A methionine on one helix of the target, a RapZ C-terminal domain-containing protein from Corynebacterium diphtheriae, lies against the CDR2 loop of the starting nanobody, while CDR3 runs beside a nearby strand. All structures and binding effects described here are predicted by computation, and none is measured.

Target: MIHLISCSAKTAKNLKEKYPHAAMVDVRHLHDPSPTCQDLFGDDLQVFDAMTNTYADKLMVFNAIGLVSQEAKTHGKVIVFCEGGWQRSVAIVEHAAMSLIGYRVKITHMEAIPQNPNLTPHDVLQMMRSELADMRRYDEPLTVEEFAYHVHNLEEALGETDV

Starting nanobody: ELQLVESGGGLVQAGGSLTVSCAASGFTFSNYRMGWSRQAPGKERELVAAILSDGFTGKADTVKGRFTISRDNAKNTLYLQMNSLKPEDTAMYYCAKSFYIGGFRIWYWGQGTQVTVSG

Predicted complex (target, then binder):
């Protein structure tokens, strides 16, 4: 099982302590898309376009994608991080996964967990129910660990709203 | 109402070619990662090709050089062109849409279309 994780630099420090044998890939040297892509998540095509605007940027981005793919095959767990964990690291993980088709791959975008203080527990549950209700059949049924991860993230979000 | 409807499956001789299609509705097709999986009798389902919203593609090593994934966002249609077909490519082929729950990737599948390759 290969596991690709995108996160912030702050979260990466905590994950390194938890998973000391995971490969760490710092992508903060890549062009920061935030000035032109405000609030876009790193899976948006505008983020990748902004990160690859020049030939030099494109070369660095493809080198980072290749490194993550190689580290994934060697270490099994790769933690890819940028400063905020919202754009660059997400884009790199998404693209690296395309060279890993046919492998058993799990992807976690750590900063995609809802942290909006105005969201109620009901709002978060309805967002999850909406995604699950769109499913008819799926190829990768949730394992006990994957289900526990989603439950844990929801509990963390609810606990952080001081209920 | 999310729907993924596969078509174009059939019987083909080894070495032949076939294109399967997936008509998508109920979501903004151009915004989502799409893919093709397959399941042979007695085997687990496997993802064989995927395409990102920006057109970046990936394929399993077992089909590299033989299969091509593509999308037509104007027609909300996903394609899999299969060339140099082998008997081991015989499977039910499923169109797939990906999305995230809590940062975890989930795949949603259609009903499938049968591809049978005779030797």
């Amino acid at each position: 099982m290969i596991h690709l994780i995108s996160c912030s630099a702050k979260t990466a420090k905590n994950l390194k302590e938890k998973y000391p044998h995971a490969a760490m890939v710092d992508v903060r040297h890549l062009h920061d898309p935030s000035p032109t892509c405000q609030d876009l998540f790193g899976d948006d095509l505008q983020v990748f376009d902004a990160m690859t605007n020049t030939y030099a940027d494109k070369l660095m981005v493809f080198n980072a994608i290749g490194l993550v793919s190689q580290e994934a095959k060697t270490h099994g767990k790769v933690i890819v991080f940028c400063e905020g964990g919202w754009q660059r690291s997400v884009a790199i993980v998404e693209h690296a996964a395309m060279s890993l088709i046919g492998y058993r791959v799990k992807i976690t975008h750590m900063e995609a967990i809802p942290q909006n203080p105005n969201l109620t527990p009901h709002d978060v549950l309805q967002m999850m129910r909406s995604e699950l209700a769109d499913m008819r059949r799926y190829d990768e049924p949730l394992t006990v660990e994957e289900f526990a991860y989603h439950v844990h993230n929801l509990e963390e979000a609810l606990g952080e709203t001081d209920v | 109402e999310l729907q993924l409807v596969e078509s174009g499956g059939g019987l083909v001789q080894a070495g032949g070619s076939l294109t399967v299609s997936c008509a998508a509705s109920g979501f903004t097709f151009s915004n989502y990662r799409m893919g093709w999986s397959r399941q042979a009798p007695g085997k687990e389902r496997e993802l064989v090709a995927a395409i990102l919203s920006d057109g970046f593609t990936g394929k399993a090593d077992t089909v590299k050089g033989r299969f091509t994934i593509s999308r037509d966002n104007a027609k909300n249609t996903l394609y899999l062109q299969m060339n140099s077909l082998k008997p081991e490519d015989t499977a039910m082929y499923y169109c797939a849409k990906s999305f995230y729950i809590g940062g975890f990737r989930i795949w949603y599948w259609g009903q499938g279309t049968q591809v049978t390759v005779s030797g």

Residues are numbered sequentially along each chain, not by an antibody scheme. Each mutant is made from, and compared with, the incumbent, the best design so far.

Q: Binder Tyr100 hydrogen-bonds to target Glu94 and rests against His109, whose backbone pairs with binder Gly103. What do Y100I and G103S do together?

A: The mutant scores about level with the incumbent, which stays. Ile100 meets target Phe41, His109 and Gln115, and Ser103 keeps the backbone bond. New packing may offset the lost hydrogen bond.

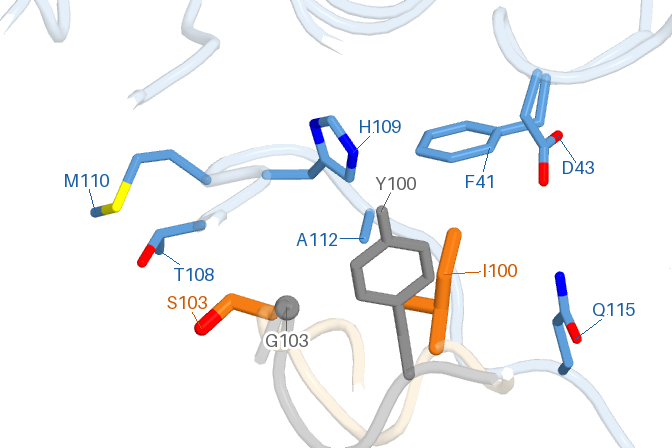
Y100I and G103S near target Phe41, His109 and Gln115, with old side chains gray, new ones orange and target residues blue. In every panel, a dashed line is a polar contact in that particular model; the text goes by what most predictions agree on, which may be fewer bonds.

Q: In CDR3, Phe104 lies against target Leu142, Glu146 and His150. How does F104R fare?

A: It scores about the same and is not kept. In a shifted pose, Arg104 forms salt bridges with target Glu131 and Glu146 but also approaches Lys106, so repulsion may cancel some of the attraction.

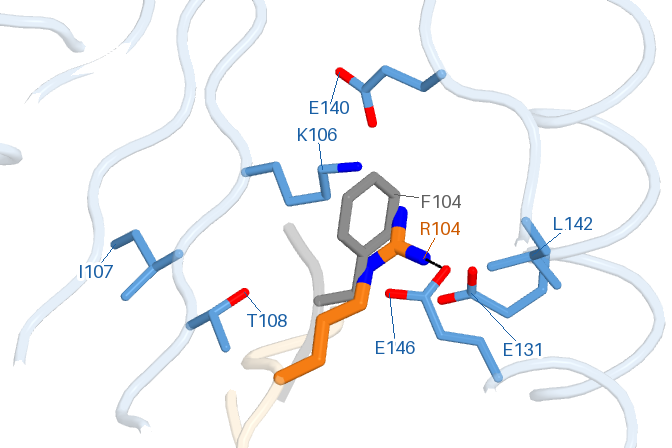
F104R with target Lys106, Glu131 and Glu146.

Q: What if F104N replaces that same ring with a small amide?

A: This mutant scores above the incumbent and takes its place. The pose shifts, Asn104 hydrogen-bonds to target Thr108, and binder Arg105 pairs backbones with target Ile107. Binder Arg33 also bonds to the backbone of target Glu94. The gain may reflect this rearrangement more than the amide itself.

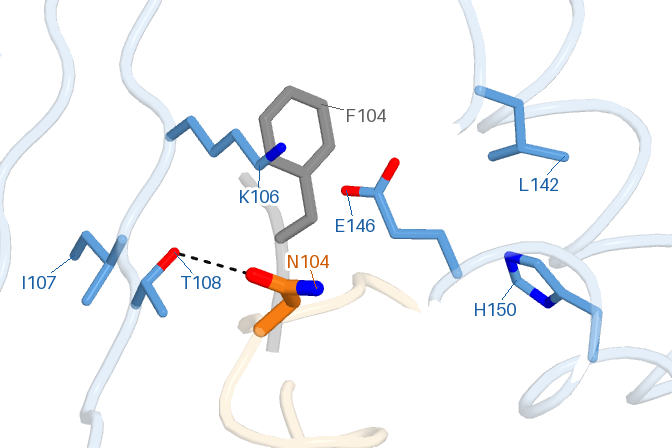
F104N with target Ile107, Thr108 and Leu142.

Q: Phe56 in CDR2 covers target Phe62, His95 and Met98, while Ser98 in CDR3 has no lasting contact. What follows from F56S with S98T?

A: The pair scores far below the incumbent. No reliable pose emerges. Stripping the ring from a largely nonpolar patch is a likely cause, though neither mutation is tested alone.

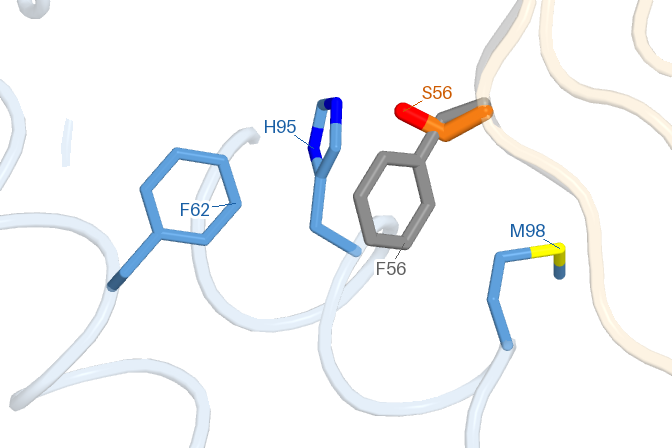
F56S overlaid on the incumbent's pose, with target Phe62, His95 and Met98.

Q: Binder Tyr100 now touches target Phe41, His109 and Gln115 and bonds to Glu94. Where does Y100N land?

A: It scores below the incumbent. The pose moves, and Asn100 only grazes target Phe41, Asp43, His109 and Ala112. Unlike the earlier isoleucine, it seems to offer too little packing in exchange for the lost bond.

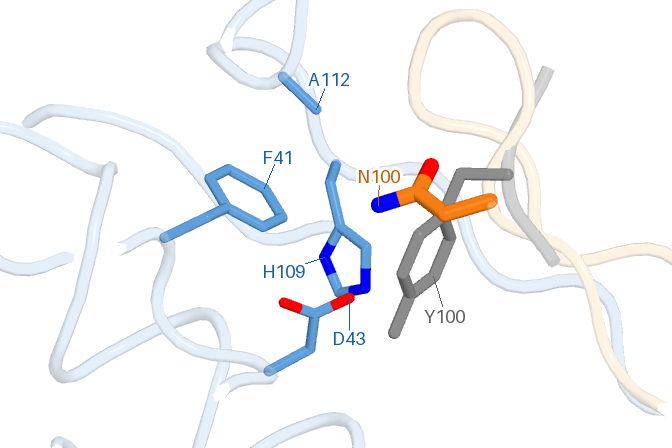
Y100N with target Phe41, Asp43 and His109.

Q: Asp54 in CDR2 sits against target Leu45 and hydrogen-bonds to His95. What is the effect of D54S?

A: The mutant scores below the incumbent. Ser54 keeps the bond but touches target Phe48 instead of Leu45. A carboxylate may partner the histidine better than a short, neutral hydroxyl does.

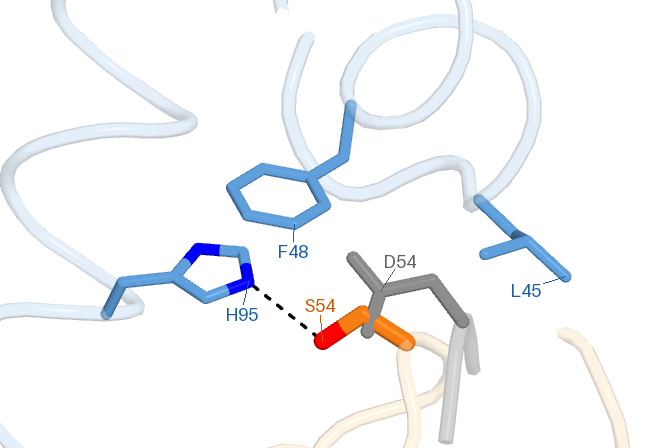
D54S with target Leu45, Phe48 and His95.

Q: Leu52 in CDR2 contacts target His95 and Met98, and Phe99 in CDR3 contacts target Pro117 and Met127. How do L52H and F99K fare?

A: Together they score far below the incumbent. The nanobody cannot be placed with confidence. Both mutations bring polar groups to largely nonpolar contacts, so either could be responsible.

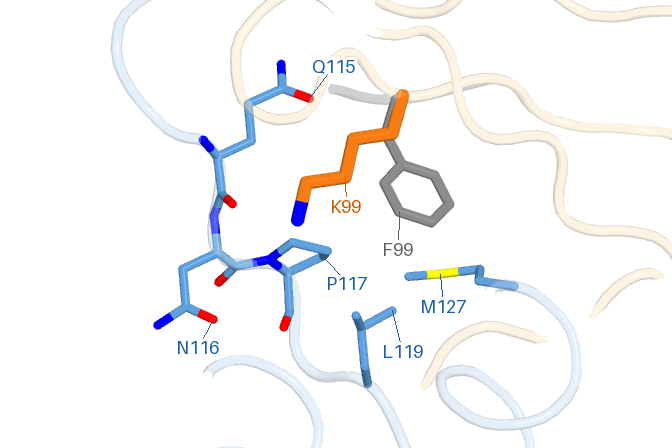
F99K overlaid on the incumbent's pose, with target Pro117, Leu119 and Met127.

Q: In CDR3, Ile101 leans on target Met127, and Gly102 has no steady partner. What comes of I101V with G102V?

A: This mutant scores below the incumbent. Val101 meets target Met128, while Val102 contacts target His150 and bonds to it through the backbone. The pose shifts and binder Ser53 loses its bond to the backbone of target Asp43, perhaps outweighing the new contacts.

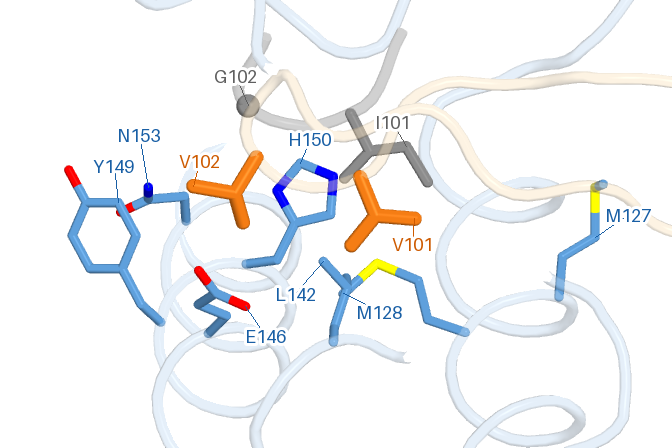
I101V and G102V with target Met127, Met128 and His150.

Q: Thr57 and Gly58 in CDR2 both brush target Met98, and the glycine also brushes target Ile101. What happens with T57R and G58Y?

A: The result scores far below the incumbent. With no dependable pose to inspect, one possible reason is that the large side chains crowd the target's surface.

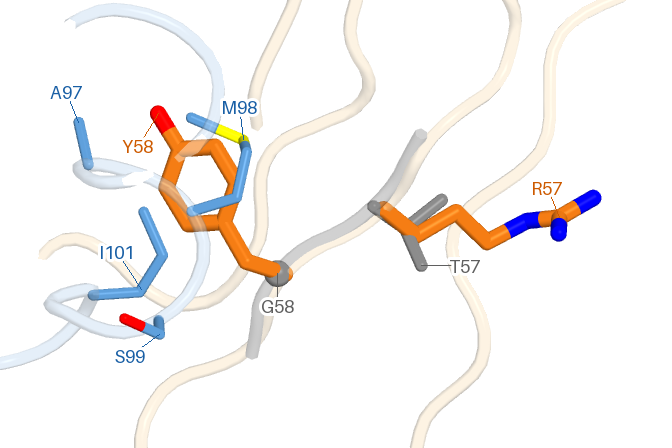
T57R and G58Y overlaid on the incumbent's pose, with target Met98 and Ile101.

Q: Binder Ile101 touches target Met127, and binder Asn104 bonds to target Thr108. How does I101M with N104T compare?

A: It scores below the incumbent. Met101 lies against target His150 instead, and Thr104 only skims target Ile107, Thr108 and His150. Losing either original contact could account for the drop.

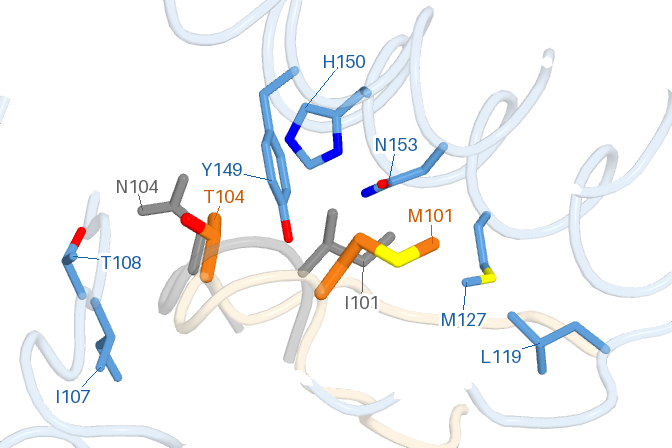
I101M and N104T with target Thr108, Met127 and His150.

Q: In CDR3, Phe99 spans target Pro117 and Met127, and Tyr108 meets target Gln126. What do F99L and Y108W do?

A: The combination scores below the incumbent. Leu99 retains only Met127, and Trp108 still meets Gln126. These modest contact changes do not clearly explain the result.

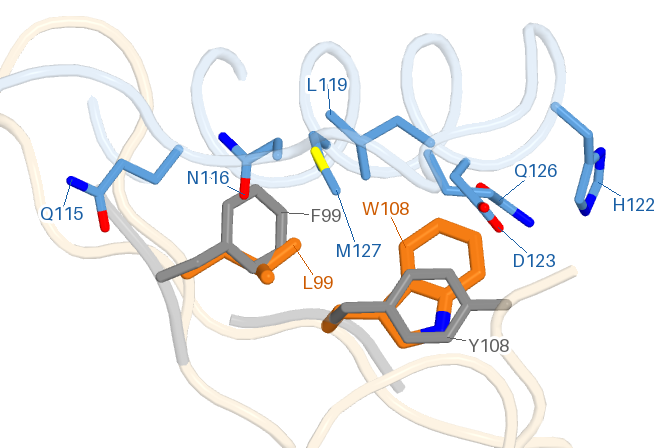
F99L and Y108W with target Gln126 and Met127.

Q: Returning to the binder residues on target Met127 and Thr108, what about I101N with N104Y?

A: That mutant scores far below the incumbent. Its pose is uncertain. The loss of a hydrophobic partner for Met127 may matter, but the tyrosine's share cannot be separated out.

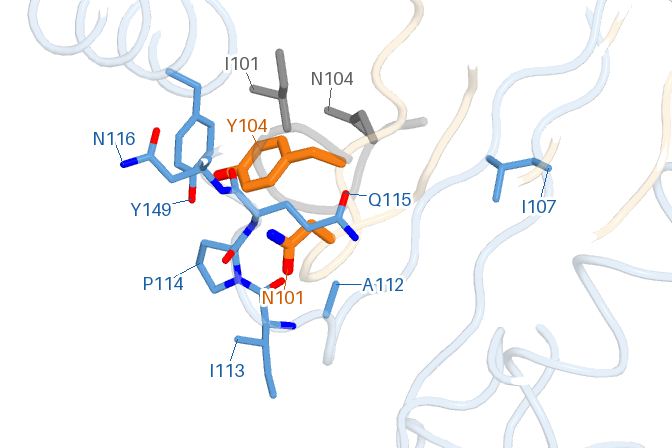
I101N and N104Y overlaid on the incumbent's pose, with target Ile107, Pro114 and Tyr149.

Q: Binder Leu52 nestles against target His95 and Met98. How does L52Y do alone?

A: It scores far below the incumbent. No trustworthy pose is found. The spot probably suits a compact aliphatic side chain better than a polar ring, which also fits the mutant carrying L52H.

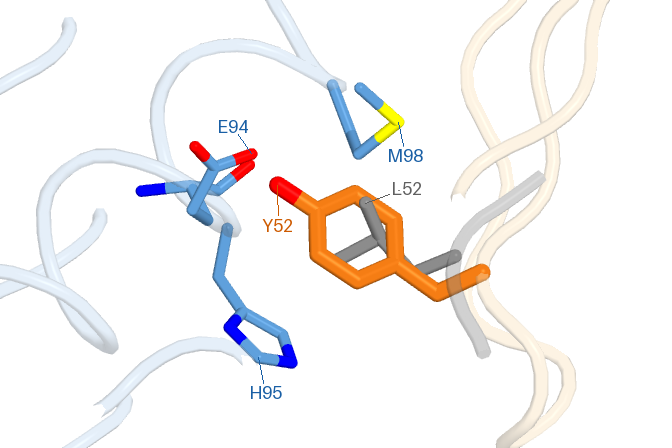
L52Y overlaid on the incumbent's pose, with target Glu94, His95 and Met98.

Q: Binder Ser98 lacks a stable contact, and its neighbor Phe99 rests on target Pro117 and Met127. What results from S98Q with F99N?

A: The pair scores above the incumbent, and both mutations carry forward. Gln98 hydrogen-bonds to target Glu94, while Asn99 lightly touches target Gln115, Asn116, Leu119 and Met127. Binder Arg105 adds a bond to the backbone of target Val105. Glutamine's longer reach may help, though neither mutation is isolated.

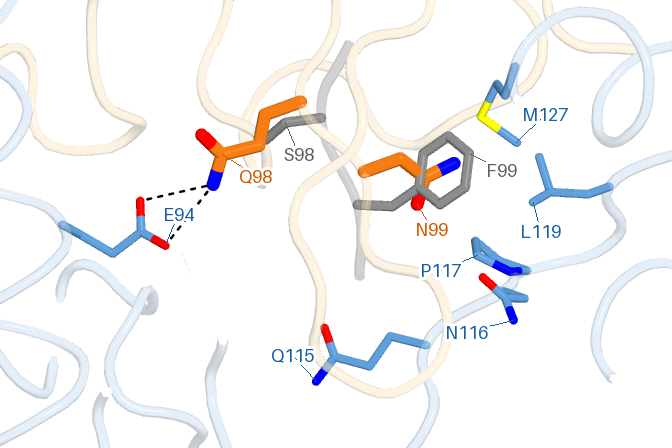
S98Q and F99N with target Glu94, Pro117 and Met127.

Q: Tyr32 in CDR1 makes no persistent contact, whereas binder Tyr100 engages target Glu94 and His109. Where do Y32F and Y100R lead?

A: The mutant scores far below the incumbent. Phe32 remains unengaged, and Arg100 forms a salt bridge with target Asp43. The pose shifts, breaking the bonds from binder Gln98 to Glu94 and from binder Gly103 to His109. New charge pairing apparently cannot replace that network.

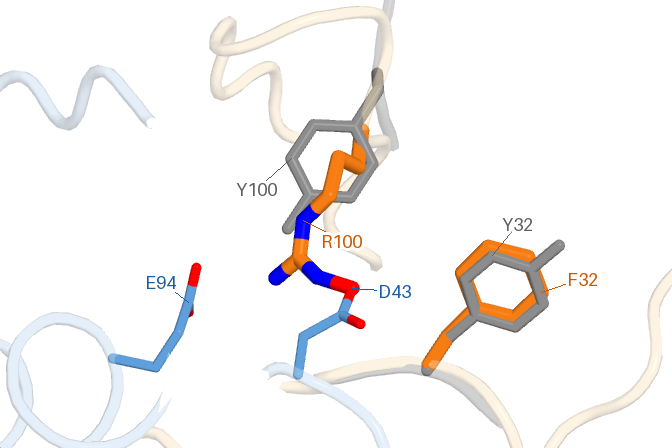
Y32F and Y100R with target Asp43 and Glu94.

Q: Binder Gly58 makes glancing contact with target Met98 and Ile101. What does G58R do?

A: It scores far below the incumbent. The model settles on no credible pose. As with the mutant carrying G58Y, there may be no room for a large side chain.

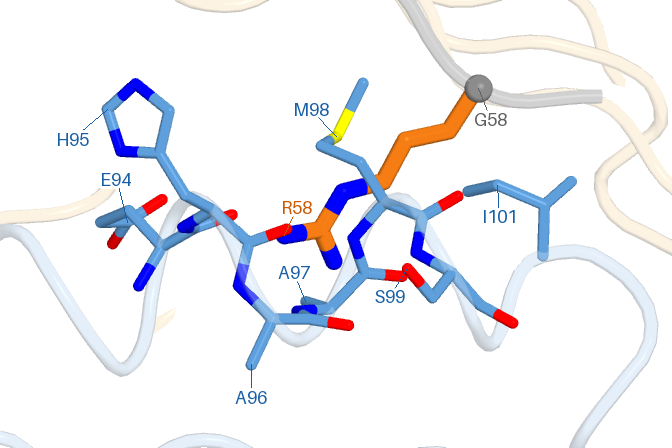
G58R overlaid on the incumbent's pose, with target Met98 and Ile101.

Q: Arg33 in CDR1 forms a salt bridge with target Glu94 and bonds to its backbone, while binder Phe56 covers target Phe62, His95 and Met98. How do R33T and F56Y fare?

A: This mutant scores far above the incumbent and succeeds it. Thr33 scarcely reaches Glu94, and Tyr56 keeps the ring's partners. Binder Phe27, Asn99 and Tyr100 gain packing against target Asn118, Leu119 and Pro114, respectively. Removing the long arginine may let the loops settle, but the credit could belong to either mutation.

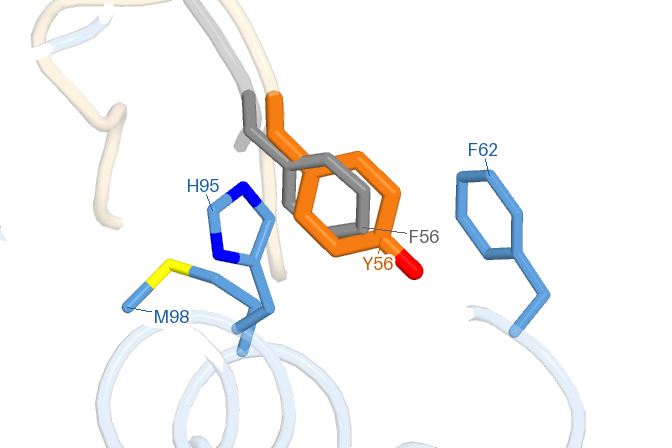
F56Y with target Phe62, His95 and Met98.

Q: Binder Asn104 still bonds to target Thr108. What happens when N104F restores the starting residue?

A: The mutant scores about even with the incumbent, which stays. Phe104 lies against target Thr108, Glu146 and Tyr149, while some packing on target Pro114, Leu119 and Met128 is lost. Asparagine's earlier advantage seems to depend on the surrounding sequence.

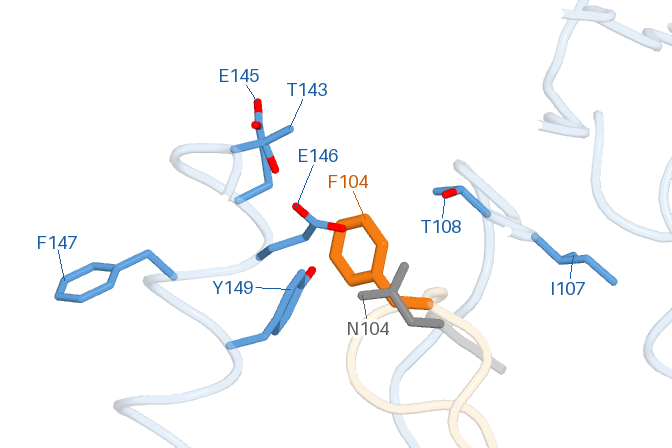
N104F with target Thr108, Glu146 and Tyr149.

The best design overall carries R33T, F56Y, S98Q, F99N and F104N. It scores far above the start, and its interface is predicted with confidence.

Final nanobody: ELQLVESGGGLVQAGGSLTVSCAASGFTFSNYTMGWSRQAPGKERELVAAILSDGYTGKADTVKGRFTISRDNAKNTLYLQMNSLKPEDTAMYYCAKQNYIGGNRIWYWGQGTQVTVSG

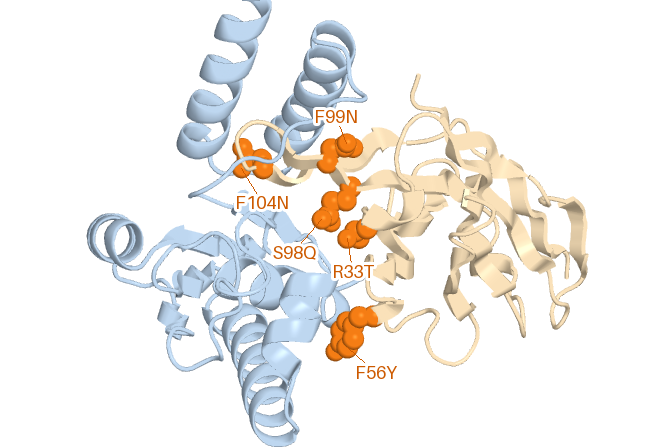
The final complex, with the target pale blue, the binder pale orange and side chains that differ from the start as orange spheres.

Around target Phe62, His95 and Met98, the predictions favor a closely fitting CDR2: leucine at 52, aspartate at 54, an aromatic ring at 56 and glycine at 58. For target Glu94, they favor hydrogen bonds from binder Gln98 and Tyr100, with no need for a salt bridge from position 33.

Further along CDR3, the favored design sets hydrophobic Ile101 against target Val124, Met127 and Met128, and pairs the backbones of binder Gly103 and Arg105 with target His109 and Ile107. Binder position 104 accepts asparagine or phenylalanine in this setting.

The predictions argue against polar rings at binder position 52, bulk at 58, serine at 54 and asparagine at 100. On the less direct evidence of paired mutations, they also discourage removing the ring at 56, placing arginine at 100 or replacing the isoleucine at 101.